# A Nanobody Against an HPt Domain-Containing Protein

The target was an HPt domain-containing protein from Aeromonadaceae.

Target sequence: MLNWQQLQDQLPLLDNEQLSKMSQELGEPVLLRLLAVFLNDGQTQGQVLAQAYSAKDYVQMARSCHSLTAACGSYGAVRCQFLSEKLEQSAKQLDEALINQQFTAWQMALSETLALVKERLHQANS

Starting nanobody, numbered sequentially: QVQLVESGGGVVQTGDSLMLSCTVSGHTSNIFAAGWFRQTPRKQREFVAAINVGNGNTIYGNSVKGRFTVSRDNAKNMVYLRMNSLKPEDTAVYFCAVDEYGVEISSKERFYDYWGQGTQVTVSS

Backbone model:
Amino acid sequence: MLNWQQLQDQLPLLDNEQLSKMSQELGEPVLLRLLAVFLNDGQTQGQVLAQAYSAKDYVQMARSCHSLTAACGSYGAVRCQFLSEKLEQSAKQLDEALINQQFTAWQMALSETLALVKERLHQANS
Amino acid sequence: QVQLVESGGGVVQTGDSLMLSCTVSGHTSNIFAAGWFRQTPRKQREFVAAINVGNGNTIYGNSVKGRFTVSRDNAKNMVYLRMNSLKPEDTAVYFCAVDEYGVEISSKERFYDYWGQGTQVTVSS
Repeated sequence: MLNWQQLQDQLPLLDNEQLSKMSQELGEPVLLRLLAVFLNDGQTQGQVLAQAYSAKDYVQMARSCHSLTAACGSYGAVRCQFLSEKLEQSAKQLDEALINQQFTAWQMALSETLALVKERLHQANS
Repeated sequence: QVQLVESGGGVVQTGDSLMLSCTVSGHTSNIFAAGWFRQTPRKQREFVAAINVGNGNTIYGNSVKGRFTVSRDNAKNMVYLRMNSLKPEDTAVYFCAVDEYGVEISSKERFYDYWGQGTQVTVSS
């Protein structure tokens, strides 16, 4: 049975099939505008979660993770979605050791995901 | 669109101090962090230092820790690199860079979206 670390390693940062379907349905210019919204929201919610983590405010962590799960799912950010779900559960359970491990993984995954989104937006604007 | 211009480079002697400046202009409202990197002809670009512009937290490359200080003046949209106890190994082109929409401060150049053209620092033995 795979643990959460092994499971998250099997997930891509972005689901390119989901993004392709969104581009077909909405048009690429609309998708890019929505990705720009995701970039800003991800940065804002990521900072709120990091501040809550530093303050050991597990209630705020769970709230932020809940919002991030929905936002990540909307744009195919499947690794961050998975980690946000797990971190929400750990925060609600007050499992401090698991919170520390999952926050570290979440922070790396979010940073990498936002970097990919930035690259796509920069390429489109070039 | 963000523009960066480095200044303050030059030729100095081993043991000298030098301060580099980076002027950041354009649409600056989403800048999360600013960093300094350096490049020599024989090596990959090396991380030097970075600062979170909101909270002032910093990180440093191992080769410059204790000798270099990164700082920011938010009112002037300036980022600085104070370099003390310079060595010939510090000879390089120094680049200022900014990370837009970041969520953690990073030493990896792929997270930095806008770059200056660089300023040469030469340290004579």

All structures and binding effects described here were computed, not measured.

## The CDR3 loop and the target's helices

The first step paired two edits in the nanobody's CDR3, p.Tyr101Ser and p.Asp113Glu. Tyr101 lay against the target's Leu39, Asn40 and Gln43, while Asp113 formed a salt bridge with target Lys118 and touched His122. The pair was predicted to destabilize the complex, so the starting sequence remained the working design. The variant had no reliable placement. Serine may have been too small to replace the ring, or glutamate too long for the bridge.

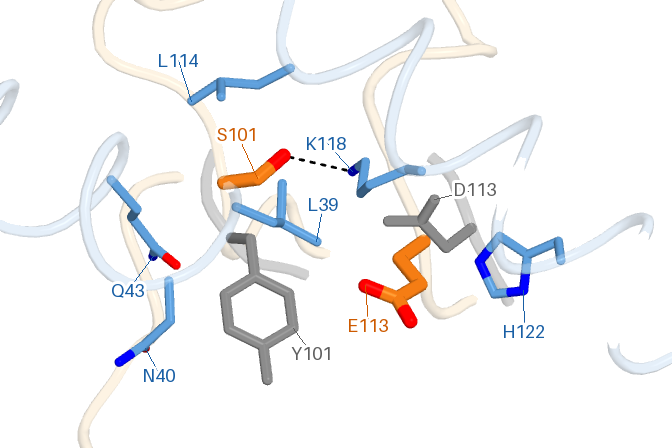
The edits p.Tyr101Ser and p.Asp113Glu near target Leu39, Asn40, Gln43, Lys118 and His122, with old side chains gray, new ones orange and target residues blue. In every panel, a dashed line is a polar contact in that particular model; some don't hold up in repeat predictions, and the text doesn't count them.

Next came p.Gly102Leu with p.Arg110Lys. The backbone of Gly102 hydrogen-bonded to target Gln43, and Arg110 made a salt bridge with target Glu112. These edits were also predicted to destabilize the complex and were dropped. The binding mode became uncertain. Leucine may have crowded a close backbone approach, and lysine, though still positive, lacks arginine's broad hydrogen-bonding head.

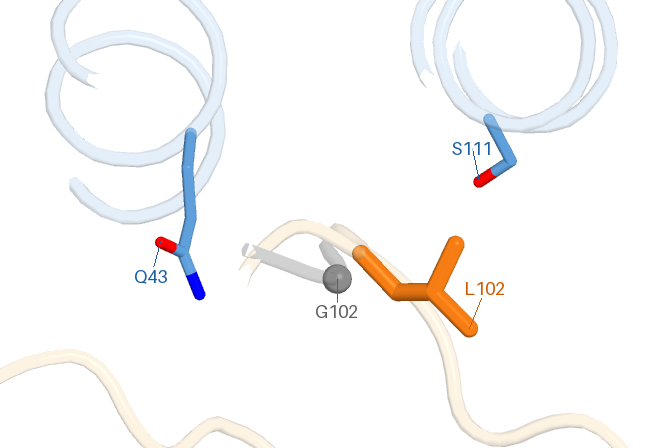
The edit p.Gly102Leu beside target Gln43 and Ser111.

Step three introduced p.Glu104Gly and p.Lys108Arg. Glu104 rested against target Gln107, whereas Lys108 had no lasting contact with the target. This combination was predicted to stabilize the complex, and it became the working design. Arg108 now formed a salt bridge with target Glu112. Gly104 only grazed Gln107 and Ser111, but the backbone of neighboring Val103 gained a hydrogen bond to Gln107. Removing a side chain may have let the loop settle closer, although the new bridge could equally explain the gain.

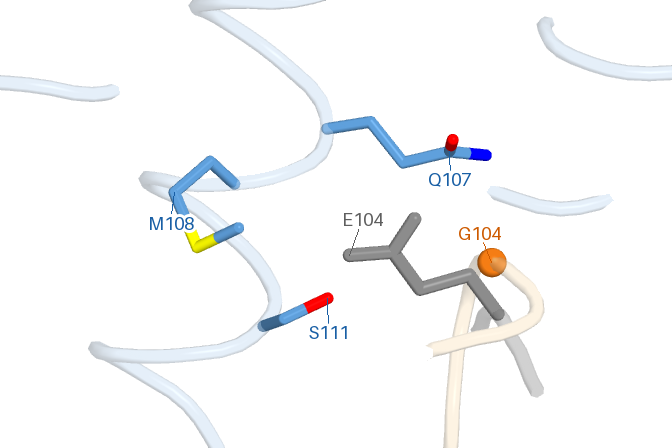
The edit p.Glu104Gly near target Gln107, Met108 and Ser111.

Step four combined p.Phe32Trp in CDR1 with p.Gly104Ile. Phe32 leaned on target Gln47, and Gly104 had only its light contact with Gln107 and Ser111. The edits were predicted to destabilize the complex greatly and were set aside. No dependable pose emerged. Both added bulk, and branched isoleucine also restricts the backbone, so either could have kept the loops from seating.

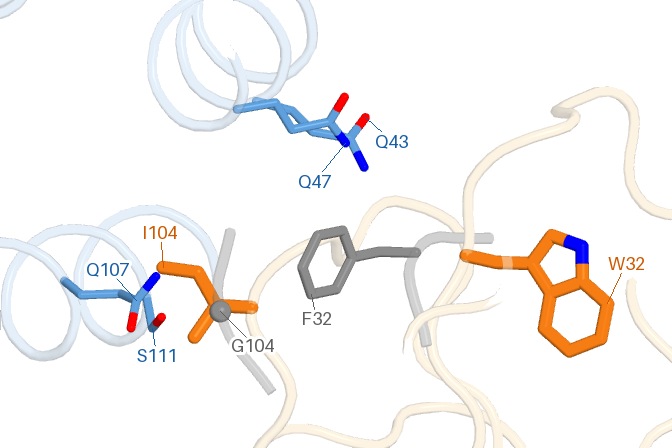
The edits p.Gly104Ile and p.Phe32Trp, overlaid on the earlier design's pose, near target Gln43, Gln47, Gln107 and Ser111.

## Around target Lys118 and Gln43

In step five, the edits were p.Asn52Ser in CDR2 and p.Asp99Glu in CDR3. Asn52 made no regular target contact, while Asp99 held a salt bridge with target Lys118. Together they were predicted to stabilize the complex substantially, and both were carried forward.

Ser52 still made no regular contact, and Glu99 lost the bridge, merely brushing Lys118. The gains lay elsewhere: the backbones of Tyr101 and Gly102 added hydrogen bonds to target Gln43 and Gln47, respectively, and Val103 reached target Gly46. The loop may have shifted into a better fit, though we cannot say which edit moved it.

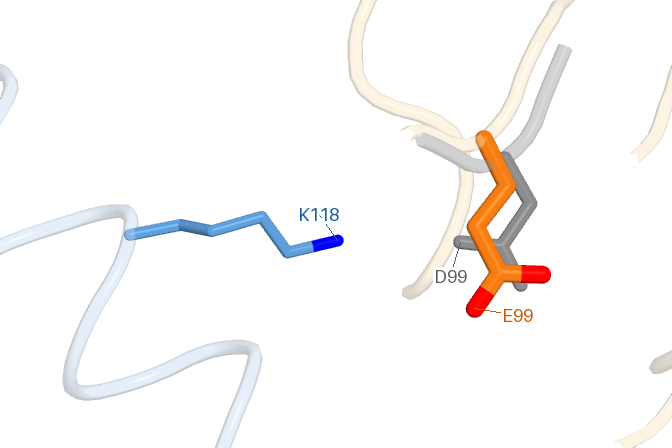
The edit p.Asp99Glu beside target Lys118.

Step six tested p.Tyr101Lys and p.Phe111Ser. By then, Tyr101 touched target Leu39, Asn40, Gln43 and Lys118, and Phe111 covered target Met108, Ser111, Glu112 and Ala115. The change was predicted to destabilize the complex severely and was not kept. The nanobody could no longer be placed with confidence. Losing both rings probably removed much of the packing surface, and the new lysine may have been repelled by Lys118.

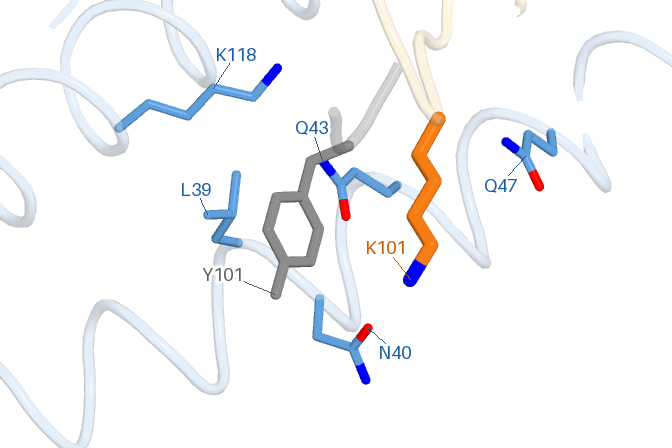
The edit p.Tyr101Lys among target Leu39, Asn40, Gln43, Gln47 and Lys118.

Step seven brought p.Ala34Met in CDR1 and p.Ile105Pro in CDR3. Neither original residue touched the target consistently. The pair was predicted to destabilize the complex greatly, and the working design stayed the same. The pose was unresolved, and contacts offered no explanation. A larger methionine or a rigid proline might have altered the nanobody's own loop shape.

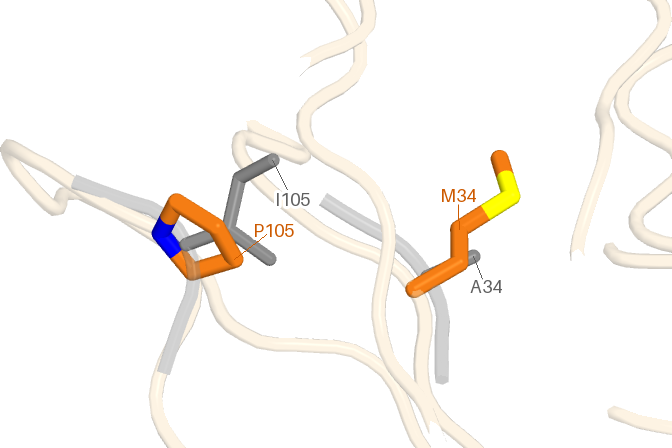
The edits p.Ala34Met and p.Ile105Pro, with no target residue near enough to appear.

For step eight, p.Phe32Ser accompanied p.Arg110Asp. Phe32 still lay against target Gln47, and Arg110 still paired with target Glu112. Predicted to destabilize the complex heavily, this variant was discarded. It gave no trustworthy pose. Aspartate would have put a negative charge opposite Glu112, a plausible source of repulsion, while serine would have given up the ring's contact with Gln47.

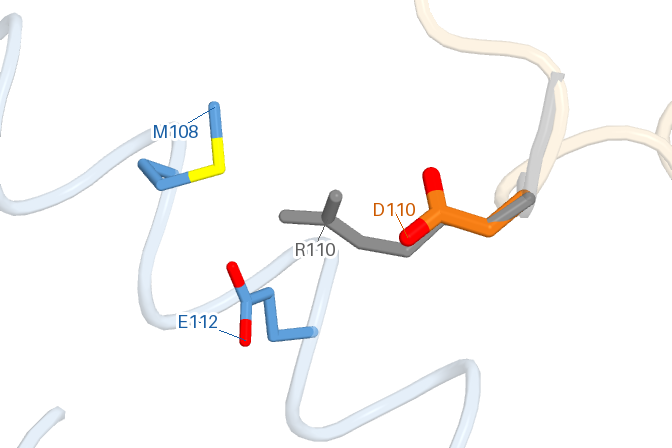
The edit p.Arg110Asp, overlaid on the earlier design's pose, near target Met108 and Glu112.

Step nine made the edits p.Tyr101His and p.Gly104Asn. Tyr101 spanned target Leu39, Asn40, Gln43 and Lys118, with a backbone hydrogen bond to Gln43, and Gly104 just reached target Gln107. These were predicted to destabilize the complex greatly and were not adopted.

This time there was a pose to inspect. His101 touched Leu39 and Gln43 and hydrogen-bonded to Asn40 and Gln43, while Asn104 settled against Gln107. Glu99 and Arg110 even gained salt bridges with target Lys118 and Glu119, respectively. However, position 101 no longer reached Lys118, Val103 lost its backbone bond to Gln107, and Arg108 and Phe111 left target Met108. The new polar contacts apparently could not make up for a poorer fit.

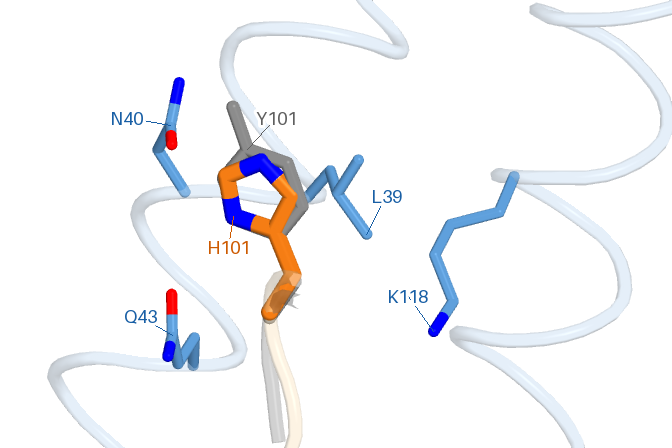
The edit p.Tyr101His near target Leu39, Asn40, Gln43 and Lys118.

Step ten revisited p.Gly102Leu, now with p.Asp113Thr. The Gly102 backbone bonded to target Gln43 and Gln47, and Asp113 retained its salt bridge with target Lys118. The edits were predicted to destabilize the complex sharply, so neither was retained. Again, no clear binding mode appeared. Threonine lacks the charge for that bridge, and leucine had now featured in two unfavorable pairs, consistent with limited room at position 102.

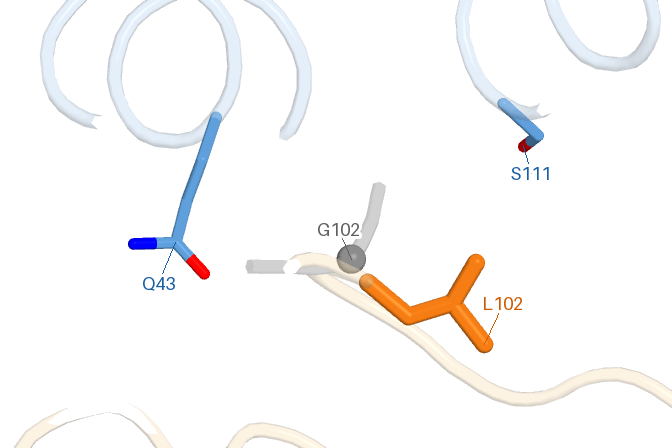
The edit p.Gly102Leu, overlaid on the earlier design's pose, near target Gln43 and Ser111.

## Along the target helix from Gln107 to His122

Step eleven combined p.Ala34Met, p.Ile105Pro and p.Phe111Tyr. Ala34 and Ile105 still lacked steady target contacts, while Phe111 rested on target Met108, Ser111, Glu112 and Ala115. The trio was predicted to stabilize the complex, and all three entered the working design.

Tyr111 lay against Ser111 and Glu112, hydrogen-bonded to Glu112, and made a backbone bond to target Lys118. Pro105 met target Gln107, while Met34 still had no steady contact. Elsewhere, the Gly104 backbone bonded to target Gln107 and Ser111, and Arg110 added a salt bridge with target Glu119, although Tyr101 lost its backbone bond to Gln43.

This variant differed from that of step seven only by the tyrosine, so one added hydroxyl reversed the predicted outcome, perhaps by anchoring the loop at Glu112. Whether methionine and proline helped remained unknown, because the tyrosine was never tried without them.

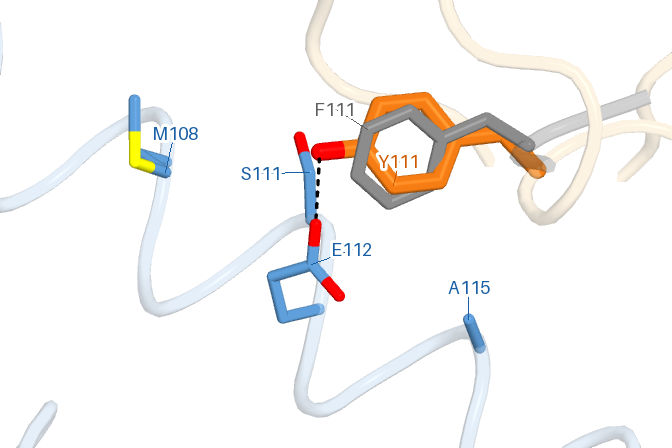
The edit p.Phe111Tyr near target Met108, Ser111, Glu112 and Ala115.

Step twelve applied p.Phe32Ile and p.Tyr111Asp. Phe32 touched target Gln47, and Tyr111 made the contacts with target Ser111, Glu112 and Lys118 we just saw. The pair was predicted to destabilize the complex markedly and was abandoned. The model found no convincing placement. Aspartate probably sacrificed the ring's packing while bringing like charge toward Glu112, and isoleucine may have fitted Gln47 less well than a flat ring.

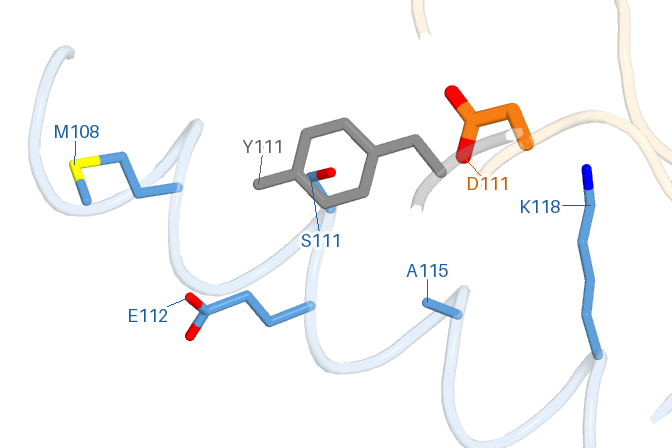
The edit p.Tyr111Asp near target Met108, Ser111, Glu112, Ala115 and Lys118.

In step thirteen, p.Arg110Val came with p.Asp113Asn. Arg110 bridged to target Glu112 and Glu119, while Asp113 bridged to target Lys118 and touched His122. The edits were predicted to destabilize the complex greatly and went no further. The pose was indeterminate. Both replacements were neutral, so the likely cost was the loss of complementary charge along this helix.

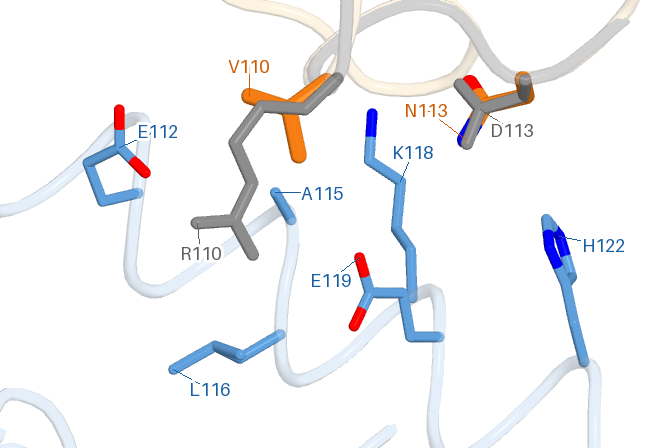
The edits p.Arg110Val and p.Asp113Asn, overlaid on the earlier design's pose, near target Glu112, Lys118, Glu119 and His122.

## The nanobody's tyrosines and their neighbors

Step fourteen paired p.Tyr101Phe with p.Gly104Tyr. Tyr101 sat against target Leu39, Asn40, Gln43 and Lys118, and the Gly104 backbone bonded to target Gln107 and Ser111. This variant was predicted to destabilize the complex strongly and was passed over. It lacked a reliable pose. Phenylalanine removed only a hydroxyl, whereas tyrosine added a whole ring where the backbone approached the target. Crowding at position 104 seemed the simpler explanation, though the hydroxyl may also have mattered.

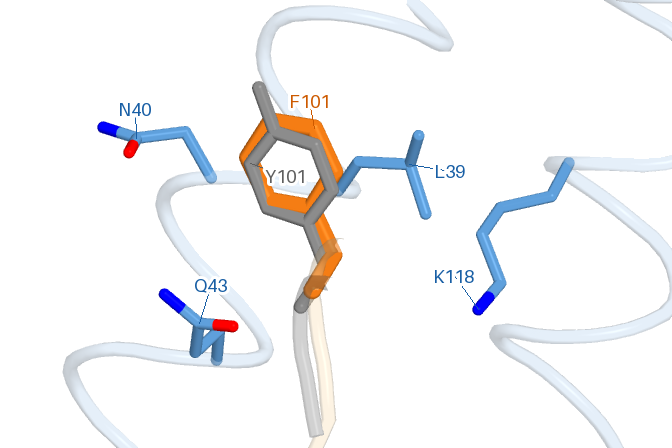
The edit p.Tyr101Phe beside target Leu39, Asn40, Gln43 and Lys118.

Then came p.Tyr101Val and p.Tyr114Met. Tyr101 had those same partners, while Tyr114 only skimmed target His122. The two edits were predicted to destabilize the complex greatly, leaving the working design unchanged. Their contacts could not be established. Valine was probably too short to span the surface that Tyr101 covered, although Tyr114 might also have supported the base of the loop.

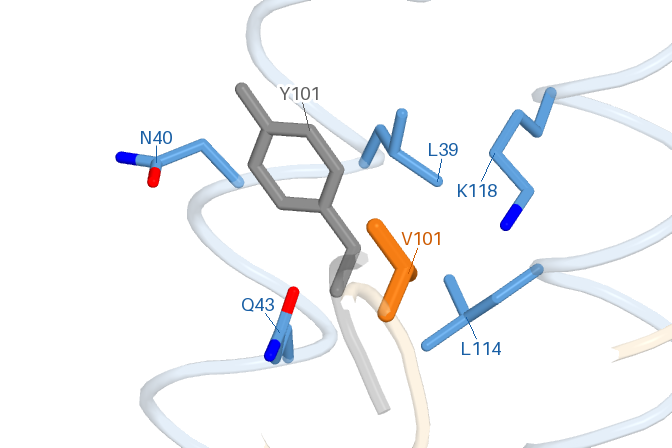
The edit p.Tyr101Val near target Leu39, Asn40, Gln43, Leu114 and Lys118.

Step sixteen tried p.Gly104Asp and p.Tyr111Lys. Gly104 bonded through its backbone to target Gln107 and Ser111, and Tyr111 engaged target Ser111, Glu112 and Lys118. The combination was predicted to destabilize the complex severely and was rejected. No credible pose was obtained. Lysine could in principle pair with Glu112, but it lacks the ring's flat surface, and aspartate may have disturbed the close approach at position 104.

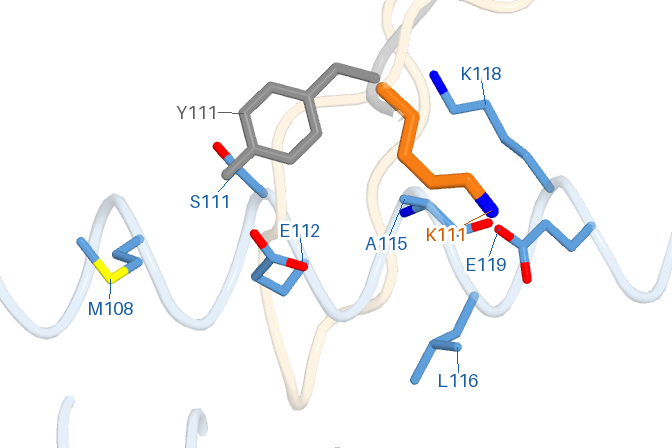
The edit p.Tyr111Lys, overlaid on the earlier design's pose, near target Ser111, Glu112, Ala115 and Lys118.

## What the target's surface favored

The best design overall came from step eleven. It carried p.Ala34Met, p.Asn52Ser, p.Asp99Glu, p.Glu104Gly, p.Ile105Pro, p.Lys108Arg and p.Phe111Tyr. Together, these were predicted to stabilize the complex greatly relative to the start, with a confidently modelled interface.

Final nanobody: QVQLVESGGGVVQTGDSLMLSCTVSGHTSNIFAMGWFRQTPRKQREFVAAISVGNGNTIYGNSVKGRFTVSRDNAKNMVYLRMNSLKPEDTAVYFCAVEEYGVGPSSRERYYDYWGQGTQVTVSS

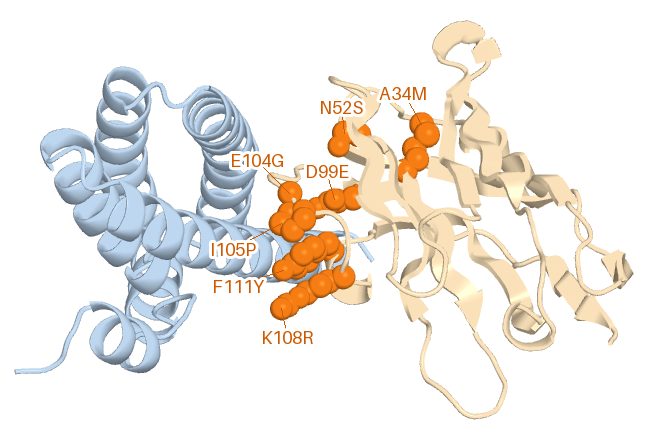
The whole final complex, with the target pale blue, the nanobody pale orange and side chains that differ from the start shown as orange spheres.

So what did this target want? Edits always came in groups, which left the lessons about single positions tentative. The predictions favored an interface carried mostly by CDR3, with Phe32 of CDR1 resting on target Gln47. They favored tyrosine at nanobody position 101, across target Leu39, Asn40, Gln43 and Lys118, and at position 111, where a ring could pack and a hydroxyl could reach target Glu112. Glycines at 102 and 104 suited backbone bonding to the helices, with the small hydrophobic Val103 between them, against target Gln43, Gly46, Leu110, Ser111 and Leu114.

The favored charges complemented the target's: arginines at nanobody positions 108 and 110 for Glu112, the latter also reaching Glu119, and aspartate at 113 for Lys118. The predictions argued against adding side chains at 102 or 104, replacing the rings at 32, 101 or 111 with small or charged residues, and neutralizing or reversing the charges at 110 and 113.